# Side-chain swaps in a nanobody designed against thiopurine S-methyltransferase

Target, thiopurine S-methyltransferase from Halochromatium salexigens (possibly a single domain): MGLYRAGKRESLPRDVRHLAKLLPDGVRSLLITLEYDQSRMKGPPFSVAEREVRTLFEPSFQVETLSVFDALAESPRFRARGLEALSERIYRLQRCARTP

Starting nanobody (VHH): DVQLQASGGGSVQAGGSLRLSCVASQNLSDNYILGWYRQVPGSQRERVALIYEDAGFYAGSVEGRFTISRDNAKNSIYLQMNNLKPEDSAVYYCRAINKKAYWGQGTQVTVSS

Computed backbone of the complex, before any changes:
């Protein structure tokens, strides 16, 4: 199953709805997001907080946070743009069974 | 802290196969996300494959050709690379992730036409 990273912020709800239609019930995916202070950097890539992930995905997916870790040291391009904190989040998504 | 030692890199002609191995310094529980990344000079390190529990997740460019696996009894992570292409040439790094992320040292893979 694929690895996904959030793209444009404005299309994210549409992209989630498309993914929910496309994926078979029970299929697992990994979603990888960044979280940082959006007032410090506009993006792309955009900051997607865990609450937003759950709001967007939980109508159609079980969402499990697998990892949250400090990614700033590994991200010289973001440090160069002035970020002082950056976390990477990895979620497991499992497509919920559709109602009969 | 987890220490990771990667091995198995080398030179091979296009269409060939290689198997990368990565040994961890301690037992890795099923809660670790384990993976392989690669980097060519001048580019960012990119995800190739991740494994969580027993399920593998792949970048599109390698799906169908590469297989990630783990052997918890041996504290080891593997990447079987088949049908190698020159575009797969890179330094490959293994990684282990829970609350922190840990890297192995790189192992060079070179695929010649």
């Amino acid at each position: 199953m694929g690895l996904y990273r959030a793209g444009k912020r404005e299309s994210l709800p549409r992209d989630v709805r498309h993914l929910a239609k496309l994926l078979p019930d029970g299929v697992r995916s990994l979603l990888i997001t960044l979280e940082y202070d959006q007032s410090r950097m506009k993006g792309p890539p955009f900051s997607v907080a865990e609450r937003e992930v759950r709001t967007l995905f939980e109508p159609s997916f079980q969402v499990e946070t697998l990892s949250v870790f400090d990614a700033l040291a590994e991200s010289p391009r973001f440090r160069a743009r002035g970020l002082e904190a950056l976390s990477e989040r990895i979620y497991r998504l499992q497509r919920c069974a559709r109602t009969p | 802290d987890v220490q990771l030692q990667a091995s198995g890199g080398g030179s091979v002609q296009a269409g060939g196969s290689l198997r990368l191995s990565c040994v961890a310094s301690q037992n890795l529980s099923d809660n670790y996300i384990l993976g392989w990344y690669r980097q060519v000079p001048g580019s960012q390190r990119e995800r190739v494959a991740l494994i969580y529990e027993d399920a593998g997740f792949y970048a599109g460019s390698v799906e169908g050709r590469f297989t990630i696996s783990r052997d918890n009894a041996k504290n080891s992570i593997y990447l079987q690379m088949n049908n190698l292409k020159p575009e797969d040439s890179a330094v490959y790094y293994c990684r282990a992730i829970n609350k922190k992320a840990y890297w192995g040292q790189g192992t060079q893979v070179t695929v010649s036409s």

The site consists mostly of target strands, where nonpolar L30, I32, L66, F69 and I90 lie among charged R28, E88 and R92. Loops add M1, L3 and E74. Numbering is sequential along each chain, without an antibody scheme.

All structures and binding changes come from computational prediction, not from measurement. Each step is built on and compared with the reference, the best design so far.

## Step 1: Y52F

Y52F, in CDR2, leaves predicted affinity essentially unchanged. Both rings rest against target L66 and R92, suggesting that the hydroxyl adds little. The reference keeps Y52.

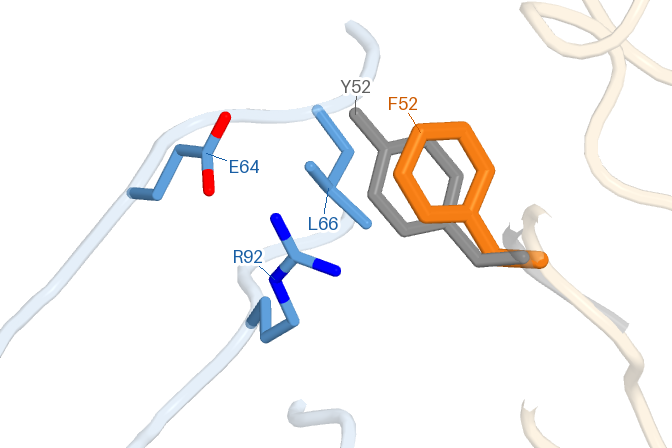
Y52F beside target E64, L66 and R92, with the old side chain in gray, the new one in orange and target residues in blue. The close-ups each come from a single predicted structure, whose polar contacts are dashed; the discussion ignores those that don't recur across predictions.

## Step 2: Y52I

Y52I ranks worse. Isoleucine keeps target L66 and touches L30 but leaves R92. Binder E53 also loses its salt bridge to R92, and binder N98 its hydrogen bond to the target S67 backbone. A flat ring probably supports the arginine better than a branched chain does.

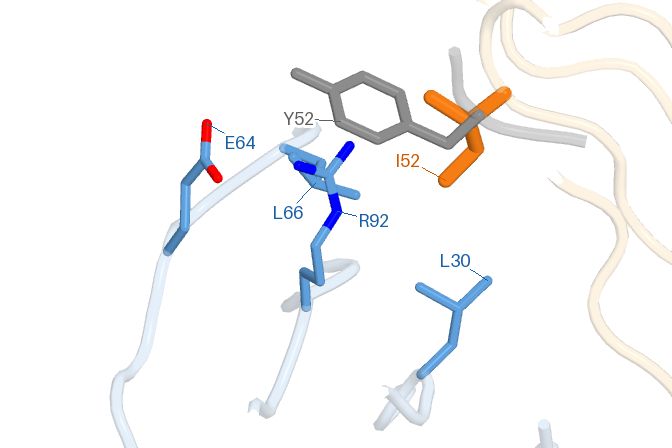
Y52I with target L30, E64, L66 and R92.

## Step 3: I33A, Y52G, G56R and R95L

Together, I33A (CDR1), Y52G and G56R (CDR2), and R95L (CDR3) bring a large predicted loss. No reliable binding arrangement emerges. The swaps remove side chains that met target L66, I90 and R92, along with the charge that paired with E74, while adding bulk near M1. Their separate effects are unknown.

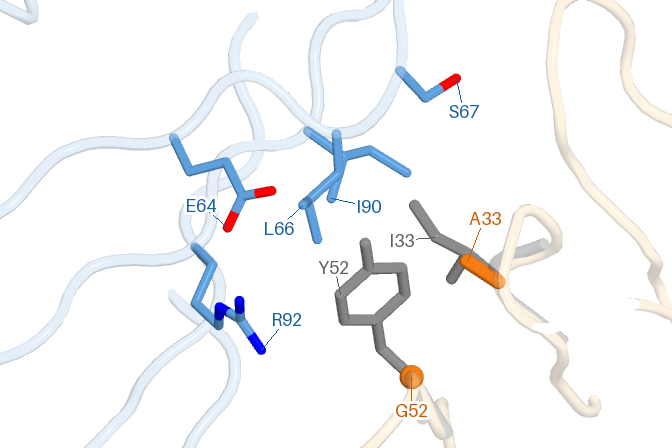
I33A and Y52G, overlaid on the reference pose, with target L66, I90 and R92.

## Step 4: I97P

With I97P in CDR3, predicted affinity falls. Isoleucine lies against target F69, whereas proline meets I90, and neighboring N98 loses its hydrogen bond to target S67. Proline's constrained backbone may distort the loop.

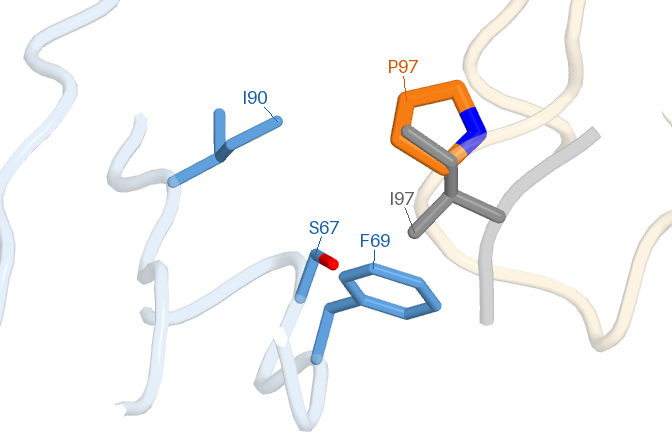
I97P with target S67, F69 and I90.

## Step 5: I33Y

The I33Y variant is expected to be a much weaker binder. Isoleucine nestles against target L66 and I90, while tyrosine trades I90 for S67, and binder Y52 loses contact with R92. The ring seems too bulky for this nonpolar spot.

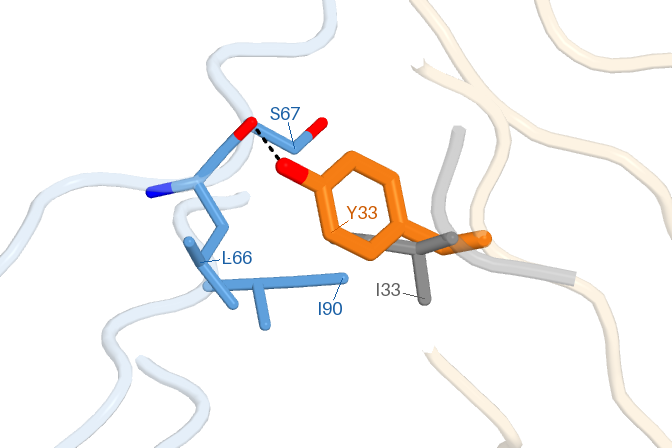
I33Y with target L66, S67 and I90.

## Step 6: K99N

K99N, in CDR3, gives a predicted gain and enters the reference. Lysine and asparagine both only graze target V68 and F69, so the contacts do not explain the improvement.

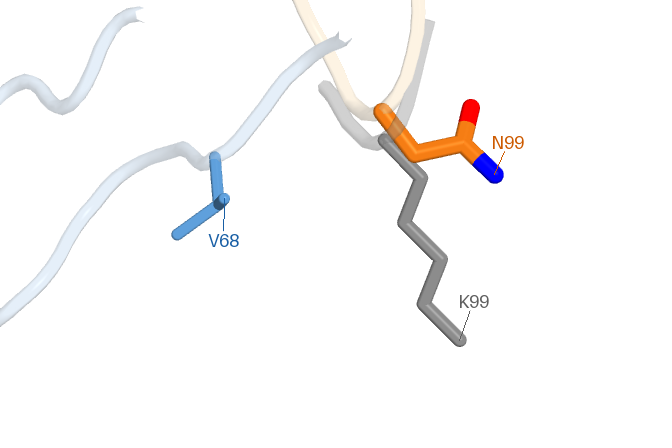
K99N near target V68.

## Step 7: F57L

Predicted affinity falls sharply with F57L in CDR2. Phenylalanine spans target L3, R28, S29 and L30. Leucine gives up R28 and S29 for I32, and the nanobody shifts, pulling binder L50 off L3 and L30. New contacts from binder E53 to R28 and binder A55 to L30 do not compensate. This broad patch appears to need a ring.

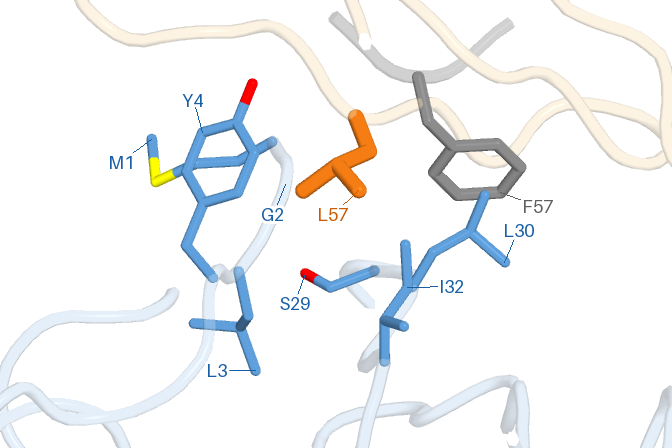
F57L with target L3, S29, L30 and I32.

## Step 8: L50F, F57L, R95K and N99S

The combination of L50F and F57L in CDR2 with R95K and N99S in CDR3 ranks far worse. Its placement is too uncertain to assign contacts. F57L was already costly alone and may account for much of the loss. The other swaps, which alter the residue on target L3 and L30, the partner of E74 and E88, and a peripheral position, cannot be judged individually.

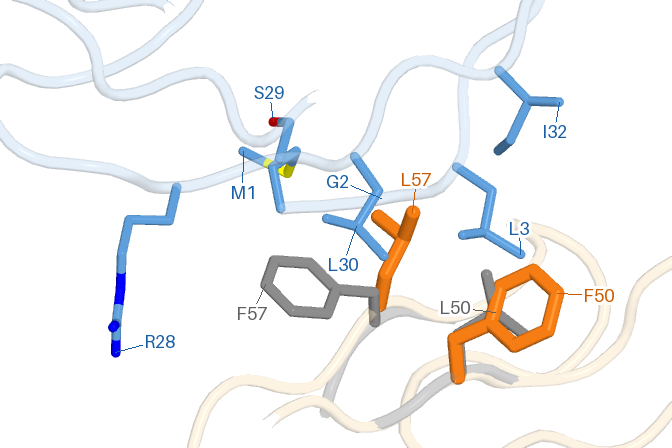
F57L and L50F, overlaid on the reference pose, with target L3, R28, L30 and I32.

## Step 9: N98K

N98K, in CDR3, raises predicted affinity and is carried forward alongside K99N. Both residues make a backbone hydrogen bond with target S67, and no new contact accounts for the gain.

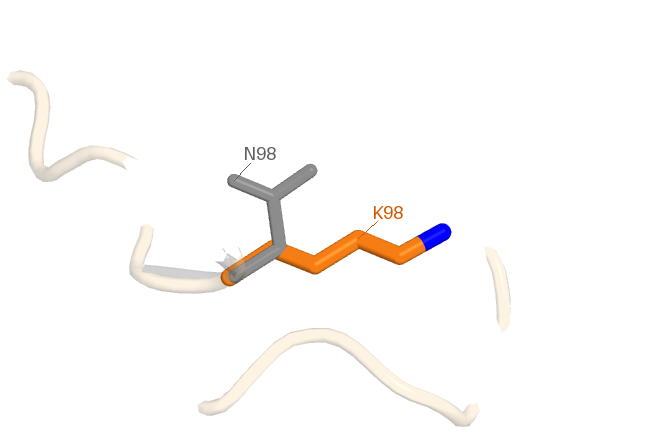
N98K, with no target residue near enough to be drawn.

## Step 10: I97M

I97M yields a predicted loss. Like isoleucine in the current reference, methionine contacts target F69 and I90. The unchanged partners leave the cause unclear, so I97 stays without an evident packing advantage.

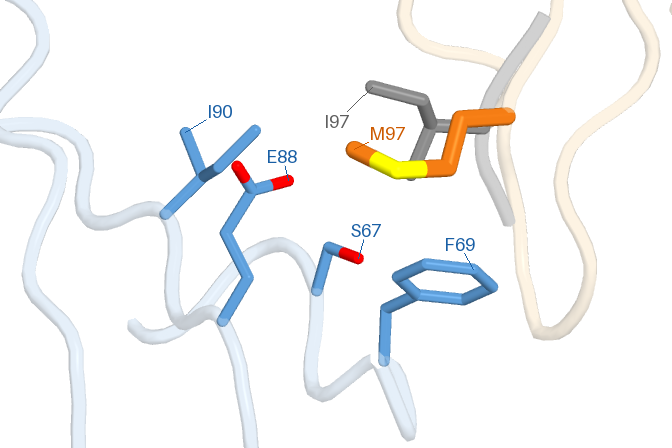
I97M with target S67, F69, E88 and I90.

## Step 11: F57Q

F57Q ranks far worse. Where the ring covered target M1, L3 and R28 through L30, glutamine reaches only L30 and I32. As with leucine, the nanobody moves and binder L50 loses L3 and L30. A flexible polar chain seems a poor substitute for the aromatic face.

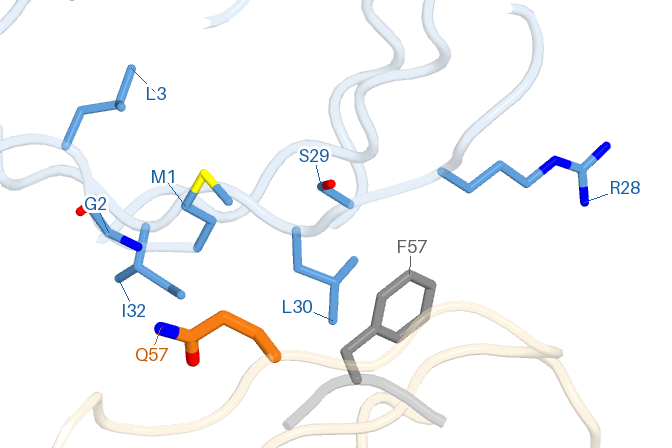
F57Q with target M1, L3, R28, L30 and I32.

## Step 12: I33V

The I33V variant is expected to be a weaker binder. Valine retains target L66 and I90, but with one carbon fewer it may fit less snugly in this background. The reference is unchanged.

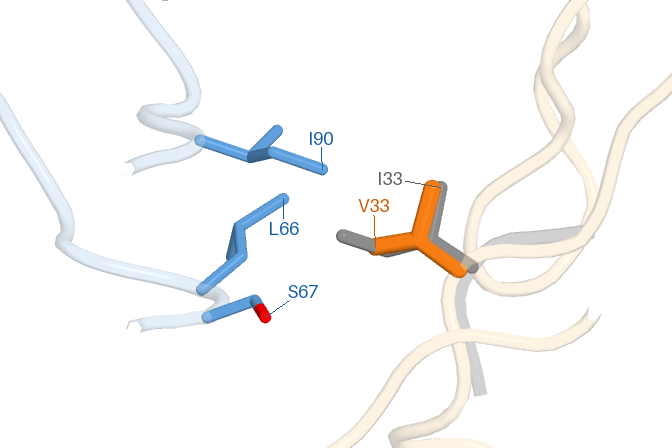
I33V with target L66, S67 and I90.

## Step 13: I33V, F57Y, A59E and I97M

When I33V, F57Y, A59E and I97M are made together, predicted affinity rises, and the variant becomes the reference. V33, Y57 and M97 keep their predecessors' partners. In CDR2, E59 presses against target L3, which alanine hardly reached. Binder K98 gains a backbone-to-backbone hydrogen bond with target V68, while binder Y58 loses one with L3 and framework Q44 leaves target R77.

I33V and I97M each ranked worse alone, so either the other swaps outweigh them or their effects depend on context. This step cannot credit any single swap.

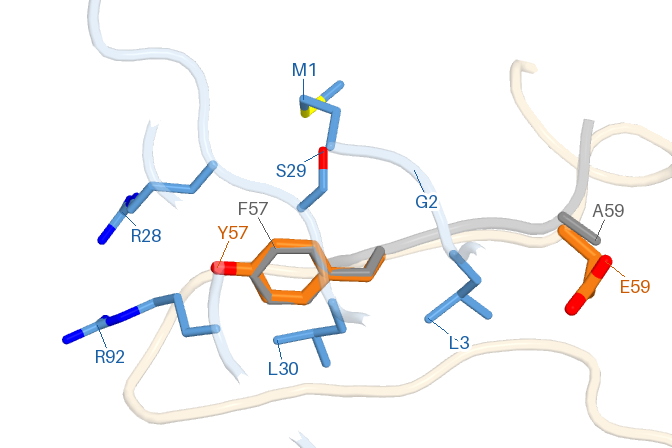
F57Y and A59E with target M1, L3, R28, S29 and L30.

## Step 14: V33I

Reverting with V33I ranks worse, so valine stays. Both residues contact target L66 and I90, but isoleucine restores the bond from binder Y58 to L3 at the expense of that from binder K98 to V68. The preference of step 12 is thus reversed, suggesting that the best size here depends on how the rest of the binder is seated.

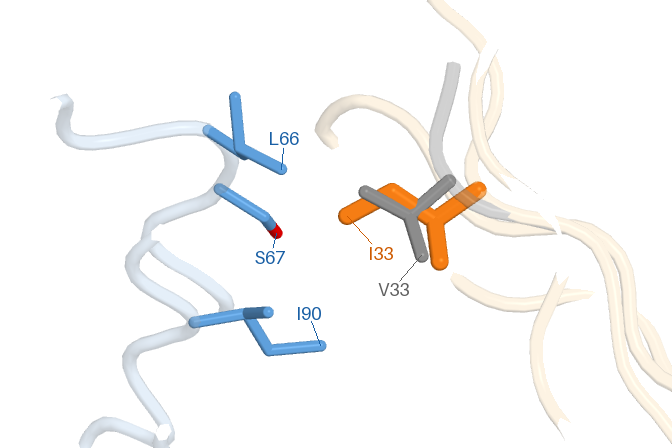
V33I with target L66, S67 and I90.

## Step 15: Y57E

Y57E produces a large predicted loss. Glutamate keeps target S29 and L30, touches G2 and hydrogen-bonds to the L30 backbone, but abandons M1, L3 and R28. Binder L50 picks up target I32. These additions apparently cannot replace the ring's coverage, and placing a charge on a largely nonpolar patch may cost more.

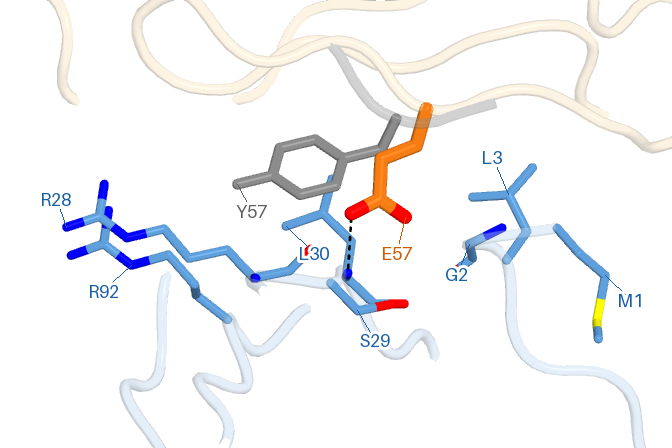
Y57E with target M1, G2, L3, R28 and L30.

## Step 16: Y57W

Predicted affinity falls with Y57W. Tryptophan keeps most of tyrosine's partners and hydrogen-bonds to the target R28 backbone, but exchanges L3 for G2. Binder R95 also loses its salt bridge to target E88. The loss is milder than with the nonaromatic swaps, consistent with a ring being useful but this one being oversized.

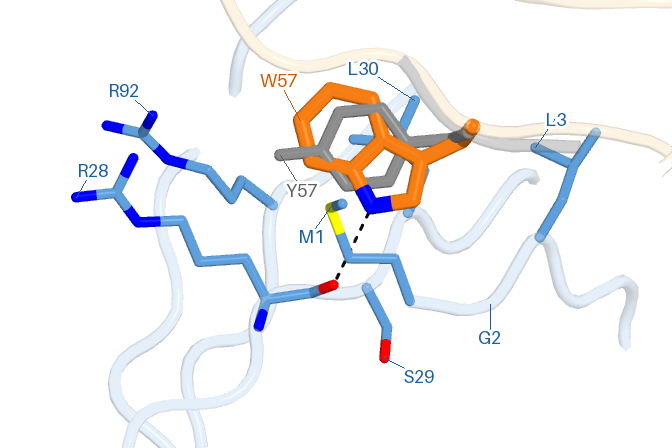
Y57W with target M1, G2, L3, R28 and L30.

## The final design

The best design is that of step 13, carrying I33V, F57Y, A59E, I97M, N98K and K99N. It is expected to be a much stronger binder than the start, and its interface is predicted with confidence.

Final sequence: DVQLQASGGGSVQAGGSLRLSCVASQNLSDNYVLGWYRQVPGSQRERVALIYEDAGYYEGSVEGRFTISRDNAKNSIYLQMNNLKPEDSAVYYCRAMKNKAYWGQGTQVTVSS

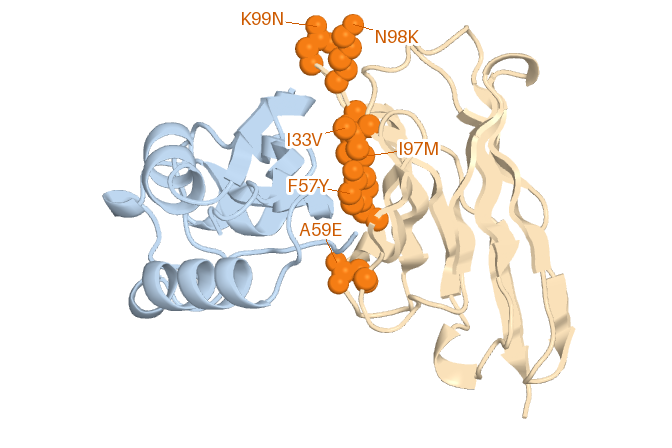
The final complex, with the target in pale blue, the binder in pale orange and side chains that differ from the start as orange spheres.

## What the target wants from a binder

The predictions favor phenylalanine or tyrosine at binder position 57, covering target M1, L3 and R28 through L30, with binder L50 alongside. They also favor either of these rings at 52, against L66 and R92. Position 33 suits a compact branched side chain on L66 and I90, and 97 a nonpolar chain on F69 and I90. The choice of valine or isoleucine at 33 depends on the background, and methionine at 97 is supported only in combination.

Salt bridges join binder E53 to target R92 and binder R95 to E74 and E88, while framework W103 hydrogen-bonds to E74. None of these binder residues was swapped alone. In CDR3, K98 bonds to the backbone of target S67 and V68, and both it and N99 are favored for reasons the contacts leave open.

The predictions argue against leucine, glutamine, glutamate or tryptophan at 57, isoleucine at 52, tyrosine at 33 and proline at 97, and against stripping several core contacts at once.